# Substitutions in a minibinder against a DUF1320 domain-containing protein

The target was a DUF1320 domain-containing protein from Gammaproteobacteria.

Target sequence: MMDYCTLDELTLSLPWQTLVWLSNEDATATTVNEAVVQEAIRHAQERIDAYLRGRYTLPLPEVPTVIHDVAVSITRYRLYARRPEGALPDA

Starting binder sequence: GKEKELAKDLMNLMVDVMKEEAEEKDDENKEEFQEKIDALEKILDFLEDGGDEDFFEEIVKILKSFGGTEFIEAFLKLIKAFFADR

A model of the two together, with the target as the first chain:
């Protein structure tokens, strides 16, 4: 399995508090729900693989920066989409 | 080259992701979001038709008018990569 994006890499692009907020239904949560985040990462990686599979030989010899950036972006987008409103703190 | 084709493939993927979110939006926000999707698709069609990097600044201006979402920022990086690989 090719890792285009990992939880550790997400913490470099998102504040840890944001990950706690996005991965939990309850605003009082204090830890990242890793199952939620890992599912979002998996989804992003599967979407990328689906687009690459017909055009590229997988696994790639190395992951280009643009693929990493897209994986992070799709993961963040999916995490935000699951929390459109509700107990969200101020931006 | 390879990097140009990859950037195009990834931009298509990102548009598909936006289309999926549009199906979940209320009517109030859906039309505005769909206009952004339509603009992105026109940009992709333009690039596919051999768009010139003279239009890059115009494309950037259009995308910046969408606001500062991380998704748009990633799209801008892909367009930059597309034109850098001549």
């Amino acid at each position: 399995m090719m890792d285009y994006c990992t939880l550790d890499e997400l913490t470099l692009s998102l504040p840890w508090q944001t990950l706690v907020w996005l991965s939990n239904e309850d605003a009082t949560a204090t830890t990242v729900n890793e199952a939620v985040v890992q599912e979002a990462i998996r989804h992003a990686q599967e979407r990328i693989d689906a687009y690459l599979r017909g055009r590229y030989t997988l696994p790639l010899p190395e992951v280009p920066t643009v693929i990493h950036d897209v994986a992070v972006s799709i993961t963040r987008y999916r995490l935000y989409a699951r929390r459109p409103e509700g107990a969200l703190p101020d931006a | 080259g390879k990097e140009k084709e990859l950037a195009k493939d990834l931009m298509n993927l990102m548009v598909d992701v936006m289309k999926e979110e549009a199906e979940e939006k209320d009517d109030e926000n859906k039309e505005e979001f769909q206009e952004k999707i339509d603009a992105l698709e026109k940009i992709l069609d333009f690039l596919e038709d051999g768009g010139d990097e003279d239009f890059f600044e115009e494309i950037v201006k259009i995308l910046k008018s969408f606001g500062g979402t991380e998704f748009i920022e990633a799209f801008l990086k892909l367009i930059k990569a597309f034109f850098a690989d001549r």

All structures were computed, and every binding outcome was inferred from them rather than measured.

## Round 1: E70A

Predicted binding was preserved under the binder substitution E70A. In helix 4, E70 had formed a salt bridge with target R76, whereas alanine only touched that arginine, suggesting that the charge pair contributed little. The starting design remained the baseline.

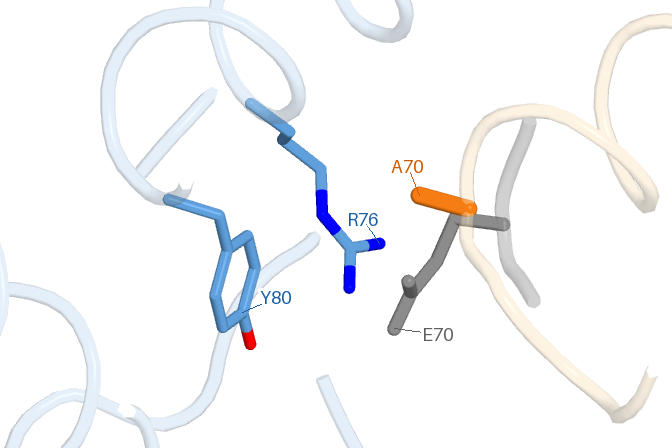
E70A beside target R76 and Y80, with the old side chain in gray, the new one in orange and target residues in blue. Each close-up shows one of several predicted models, with close polar atoms joined by dashes; a bond that most other predictions lack is treated as absent in the text.

## Round 2: K25R

The binder bearing K25R was predicted to hold the target about as well as the baseline. Neither side chain made a lasting target contact from this loop position. Binder L6 lost touch with target P64, and binder D9 its hydrogen bond to target Y56, at no evident cost. The substitution was not kept.

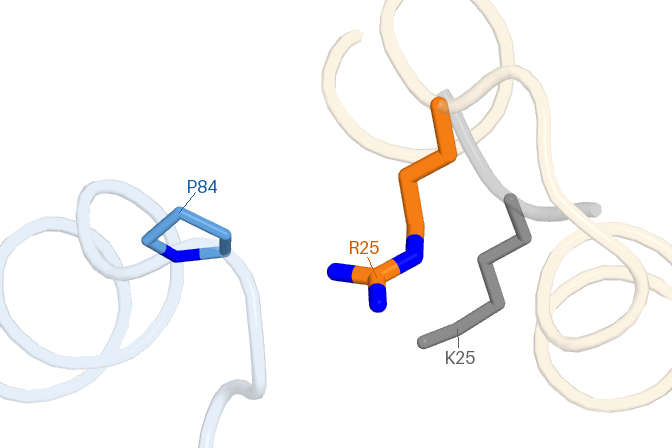
K25R with target P84.

## Round 3: L13A

For L13A, the prediction was far better binding. In helix 1, leucine had lain against target R47, I48, Y51 and I74, while alanine reached only I48 and Y51. Binder E5, D9 and L10 gained contact with target R55, Y51 and I48, respectively, although contacts with target Y56 and P64 disappeared. The smaller side chain probably let the helix settle more snugly against the target. This design became the baseline.

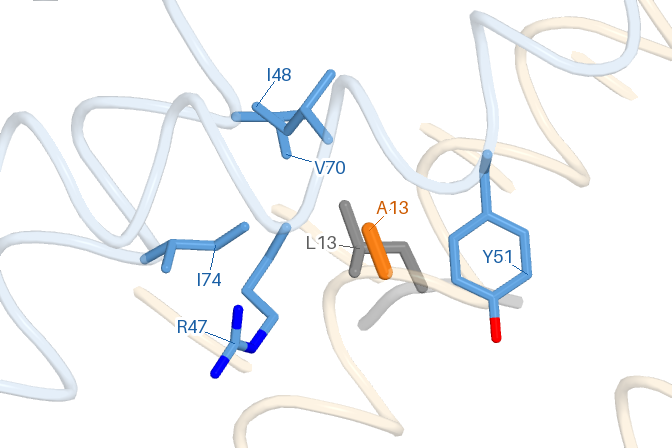
L13A among target R47, I48, Y51, V70 and I74.

## Round 4: D9L

The effect of D9L on predicted binding was neutral. Leucine kept this helix 1 position against target Y51 and R55 but could not form aspartate's salt bridge to R55. Binder L6 regained target Y56, so added nonpolar contact may have offset the loss. The baseline was unchanged.

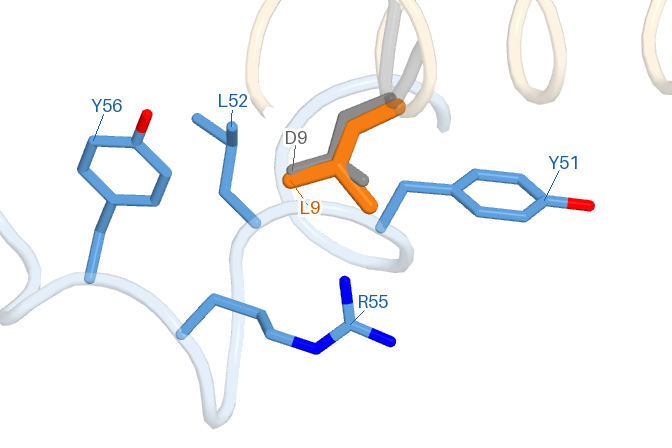
D9L with target Y51, L52, R55 and Y56.

## Round 5: L6R

The L6R variant was expected to bind far more weakly than the baseline. In helix 1, leucine had rested on target V66 and I67; arginine met P64 and V66 instead. Binder A13 also lost target I48, and binder E20 lost target H43 and a salt bridge to target R78. A charge on this hydrophobic patch plausibly disturbed the helix along its length, and L6 was retained.

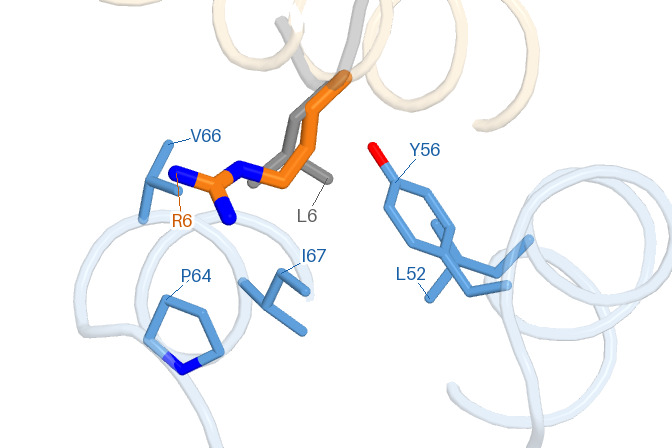
L6R among target L52, Y56, P64, V66 and I67.

## Round 6: V17L

Modelled binding was severely impaired under V17L. Valine in helix 1 had nestled among target H43, R47, I74 and Y77. The variant could not be placed reliably on the target, leaving no new contacts to compare. The site may have been too tight for a longer side chain, and V17 stayed.

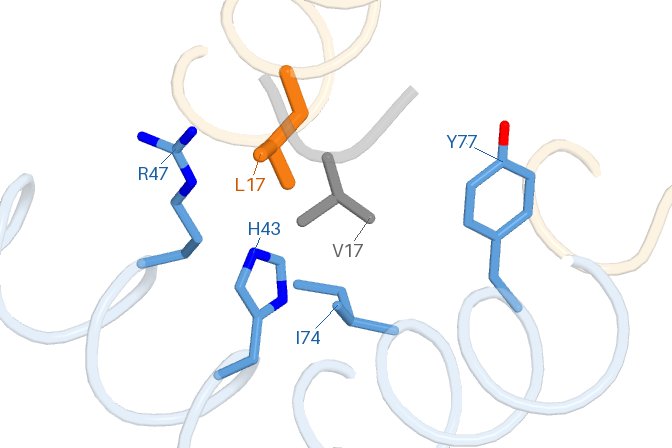
V17L with target H43, R47, I74 and Y77.

## Round 7: M14I

The binder bearing M14I was predicted to adhere far less well than the baseline. Methionine in helix 1 had spanned target V70 and I74, but isoleucine reached only V70. Its shorter, branched shape probably fitted this hydrophobic surface poorly, and a new contact between binder F33 and target Y77 did not compensate. M14 was kept.

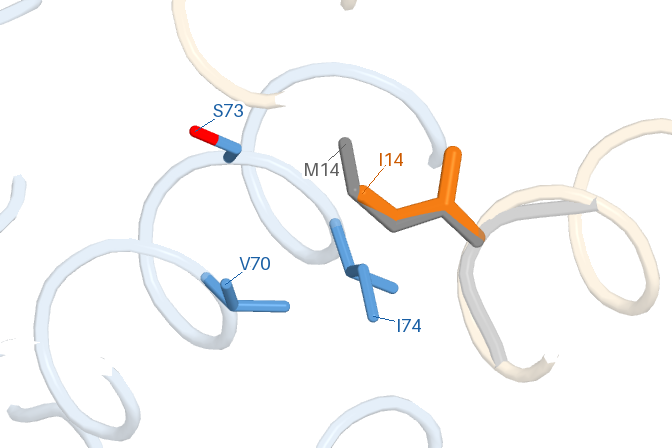
M14I beside target V70, S73 and I74.

## Round 8: N12Y

For N12Y, the computed result was no appreciable difference. Both side chains touched target Y51 from helix 1, and binder L6 regained target Y56. The aromatic ring apparently offered no net advantage, and it was not carried forward.

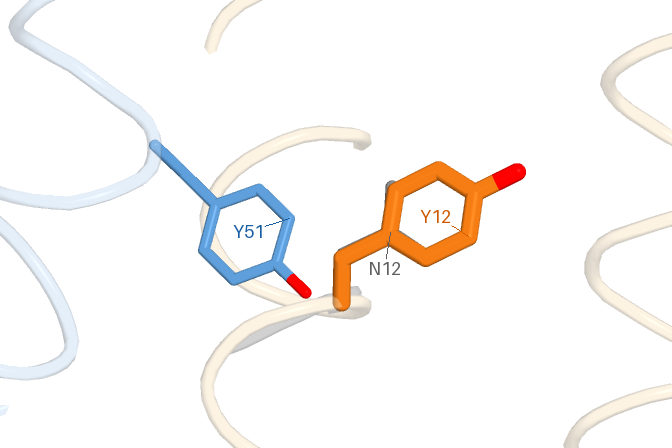
N12Y beside target Y51.

## Round 9: N12I

The effect of N12I on predicted binding was detrimental. Isoleucine still touched target Y51, but that tyrosine lost its contact with binder D9 and its hydrogen bond with binder D16, which paired with target R47 instead. Binder A13 also lost target I48. Since tyrosine had been tolerated here, branching near the backbone was a likelier cause than size. N12 remained.

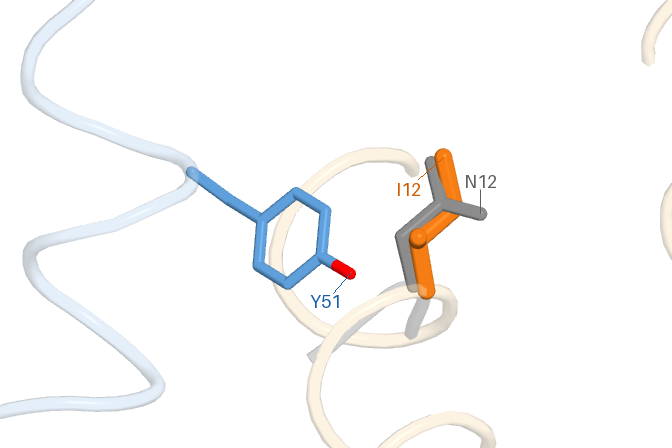
N12I beside target Y51.

## Round 10: F33R

The F33R variant was expected to bind more tightly than the baseline. Phenylalanine in helix 2 had only grazed target Y77, and arginine made no persistent target contact, so the benefit was probably indirect. Binder E21 exchanged its salt bridge with target R78 for a hydrogen bond to target Y77, binder E24 paired with R78, and binder K25 came against target A81. The design carrying L13A and F33R became the baseline.

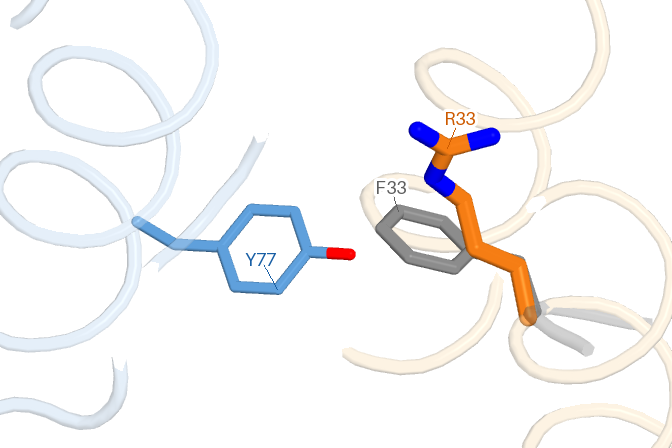
F33R with target Y77.

## Round 11: K25S

Predicted binding was impaired under K25S. In this baseline, the loop lysine lay against target A81 and hydrogen-bonded to its backbone; serine made no stable contact. Binder E21 returned from target Y77 to R78, which lost its salt bridge with binder E24. Reach may have mattered, consistent with the earlier tolerance of arginine, although that test preceded the loop's engagement. K25 was kept.

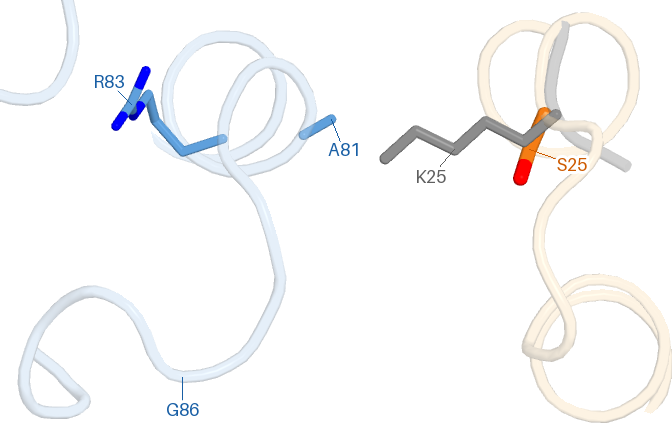
K25S with target A81, R83 and G86.

## Round 12: L78Y

The binder bearing L78Y was predicted to hold the target far less well than the baseline. Leucine in helix 4 had touched target V70, and tyrosine added target V66, but binder E70 lost its hydrogen bond and contact with target S73. The bulky, more polar ring may have displaced the helix. L78 was retained.

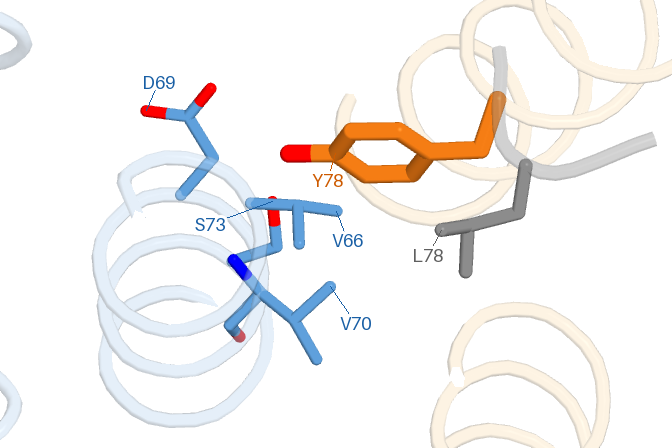
L78Y with target V66, D69, V70 and S73.

## Round 13: D9L

For D9L, now combined with F33R, the prediction was worse binding. Aspartate had touched target Y51 and paired with target R55; leucine leaned on target R55 and Y56 without a salt bridge. Binder E21 and E24 also reverted as in round 11. Unlike in round 4, leucine lost Y51, which might explain why the same substitution carried a cost in this background. It was discarded.

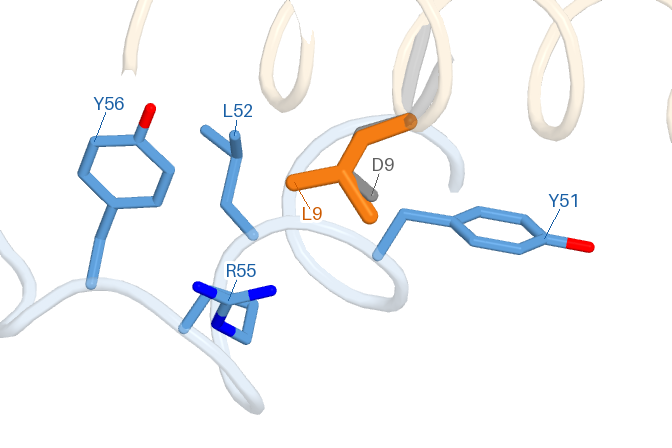
D9L with target Y51, L52, R55 and Y56.

## Round 14: E70D

The effect of E70D on modelled binding was unfavorable. Aspartate kept the hydrogen bond to target S73 and the salt bridge to target R76, losing only its close packing with S73. Because alanine had been tolerated in the starting design, these contacts did not readily explain the decline. E70 stayed.

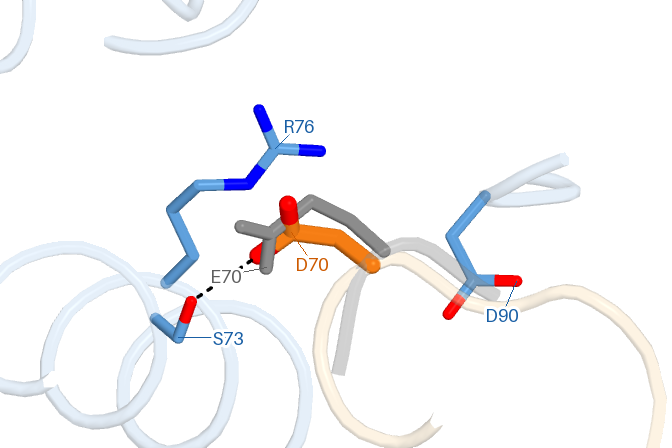
E70D with target S73, R76 and D90.

## Round 15: M18V

The M18V variant was expected to bind more weakly than the baseline. Both residues met target Y77 from helix 1, so the contacts gave no clear cause. Flexible methionine may have covered the ring better than short, branched valine. The baseline stood.

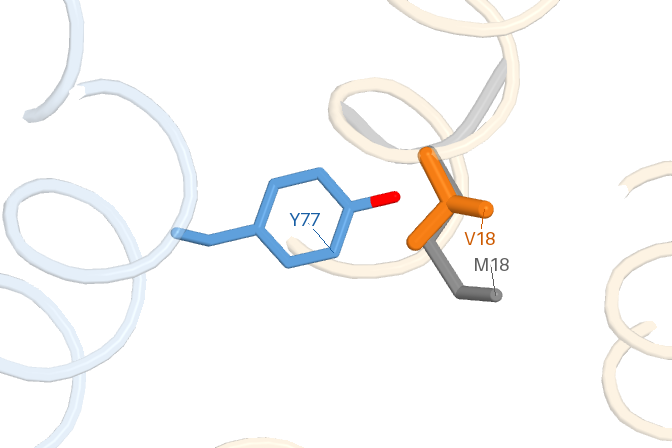
M18V beside target Y77.

## Round 16: E5G

Computed binding was preserved under E5G. Glutamate near the start of helix 1 had formed a salt bridge with target R55, which glycine merely brushed. Binder D9 also paired with R55, possibly making E5 redundant. The substitution was not adopted.

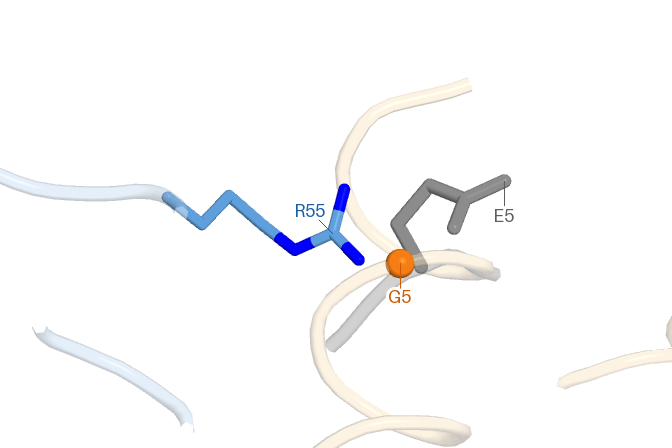
E5G beside target R55.

## Round 17: F71Y

The binder bearing F71Y was predicted to adhere about as well as the baseline. Either ring lay against target S73, I74 and Y77 from helix 4, suggesting room for the hydroxyl. Binder E21 and E24 again reverted, and binder E70 lost its salt bridge to target R76, so these polar contacts did not appear essential. F71 remained.

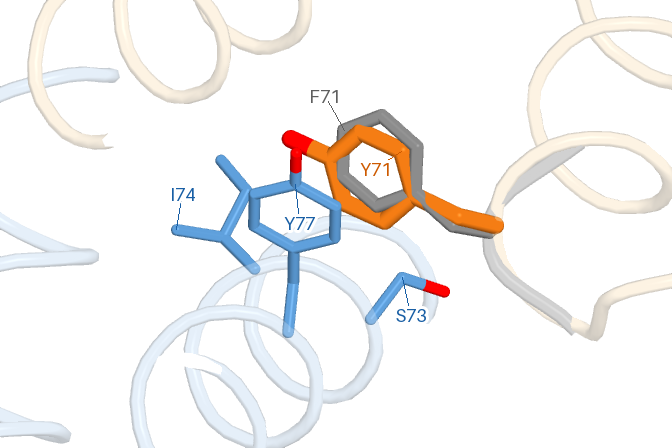
F71Y with target S73, I74 and Y77.

## Round 18: A74L

For A74L, the computed result was weaker binding. Alanine in helix 4 had scarcely reached target S73. Leucine engaged target D69 and V70, but binder L78 lost V70 and binder L6 lost target V66. The extra bulk probably crowded out existing hydrophobic contacts, and A74 was kept.

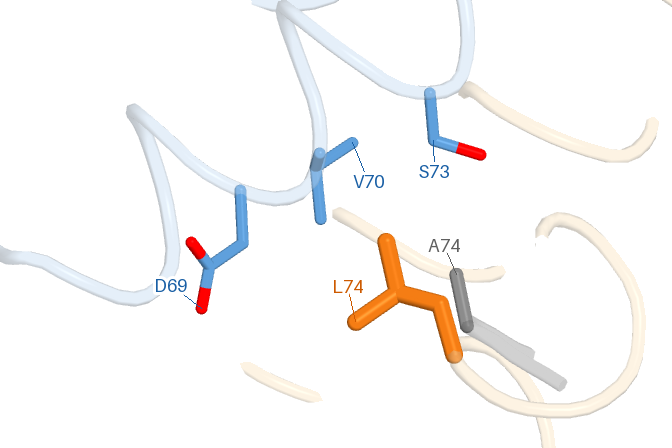
A74L with target D69, V70 and S73.

## Round 19: M18W

The effect of M18W on predicted binding was strongly detrimental. Tryptophan kept methionine's contact with target Y77 and added a hydrogen bond to it, but binder V17 lost target H43, and binder E21 and E24 reverted. Together with M18V, this suggested that the site suited a flexible side chain of intermediate size. The substitution was rejected.

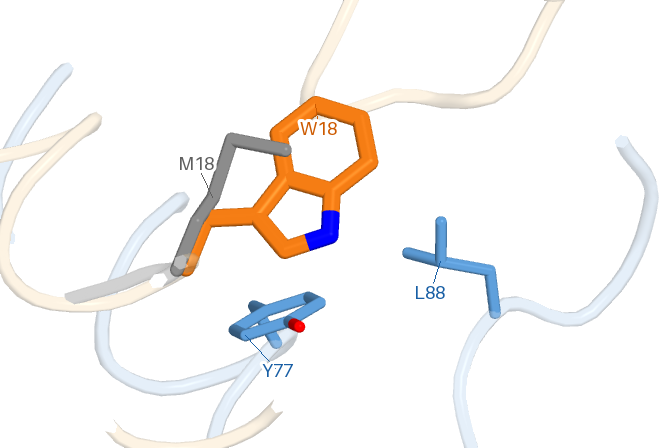
M18W with target Y77 and L88.

## The design carrying L13A and F33R

The best design overall combined L13A and F33R. Its interface was modelled with confidence, and it was predicted to bind far better than the starting design.

Final binder sequence: GKEKELAKDLMNAMVDVMKEEAEEKDDENKEERQEKIDALEKILDFLEDGGDEDFFEEIVKILKSFGGTEFIEAFLKLIKAFFADR

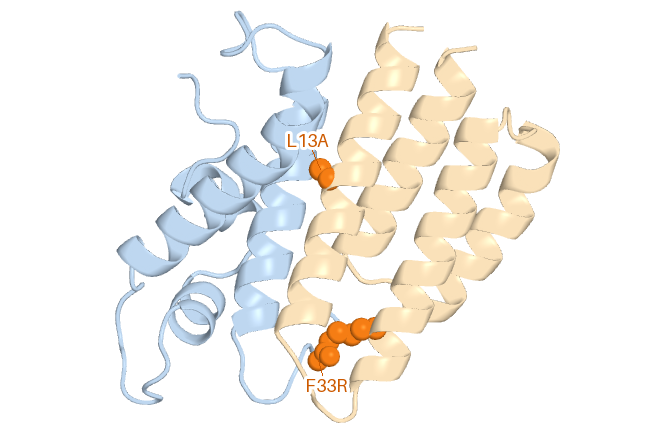
The final complex, with the target in pale blue, the binder in pale orange and the side chains changed by L13A and F33R as orange spheres.

## What the predictions favored

The predictions favored a closely fitted hydrophobic face on binder helices 1 and 4. Binder L6, L10, M14 and L78 covered the patch formed by target V66, I67, V70 and I74. A small residue at binder position 13 suited target I48 and Y51, while valine at 17, methionine at 18 and either phenylalanine or tyrosine at 71 suited the surface around target Y77.

At the rim, the final background favored binder D9 near target R55, binder K25 reaching target A81, and glutamate over aspartate at binder position 70. Arginine was preferred to phenylalanine at binder position 33, apparently indirectly, whereas the salt bridge from binder E5 was dispensable.

The binder changes to avoid were arginine at position 6, added bulk at 17, 18, 74 or 78, and branching near the backbone at 12, 14 or 18. Larger side chains sometimes gained contacts while predicted binding fell, so fit appeared to matter more than added contact.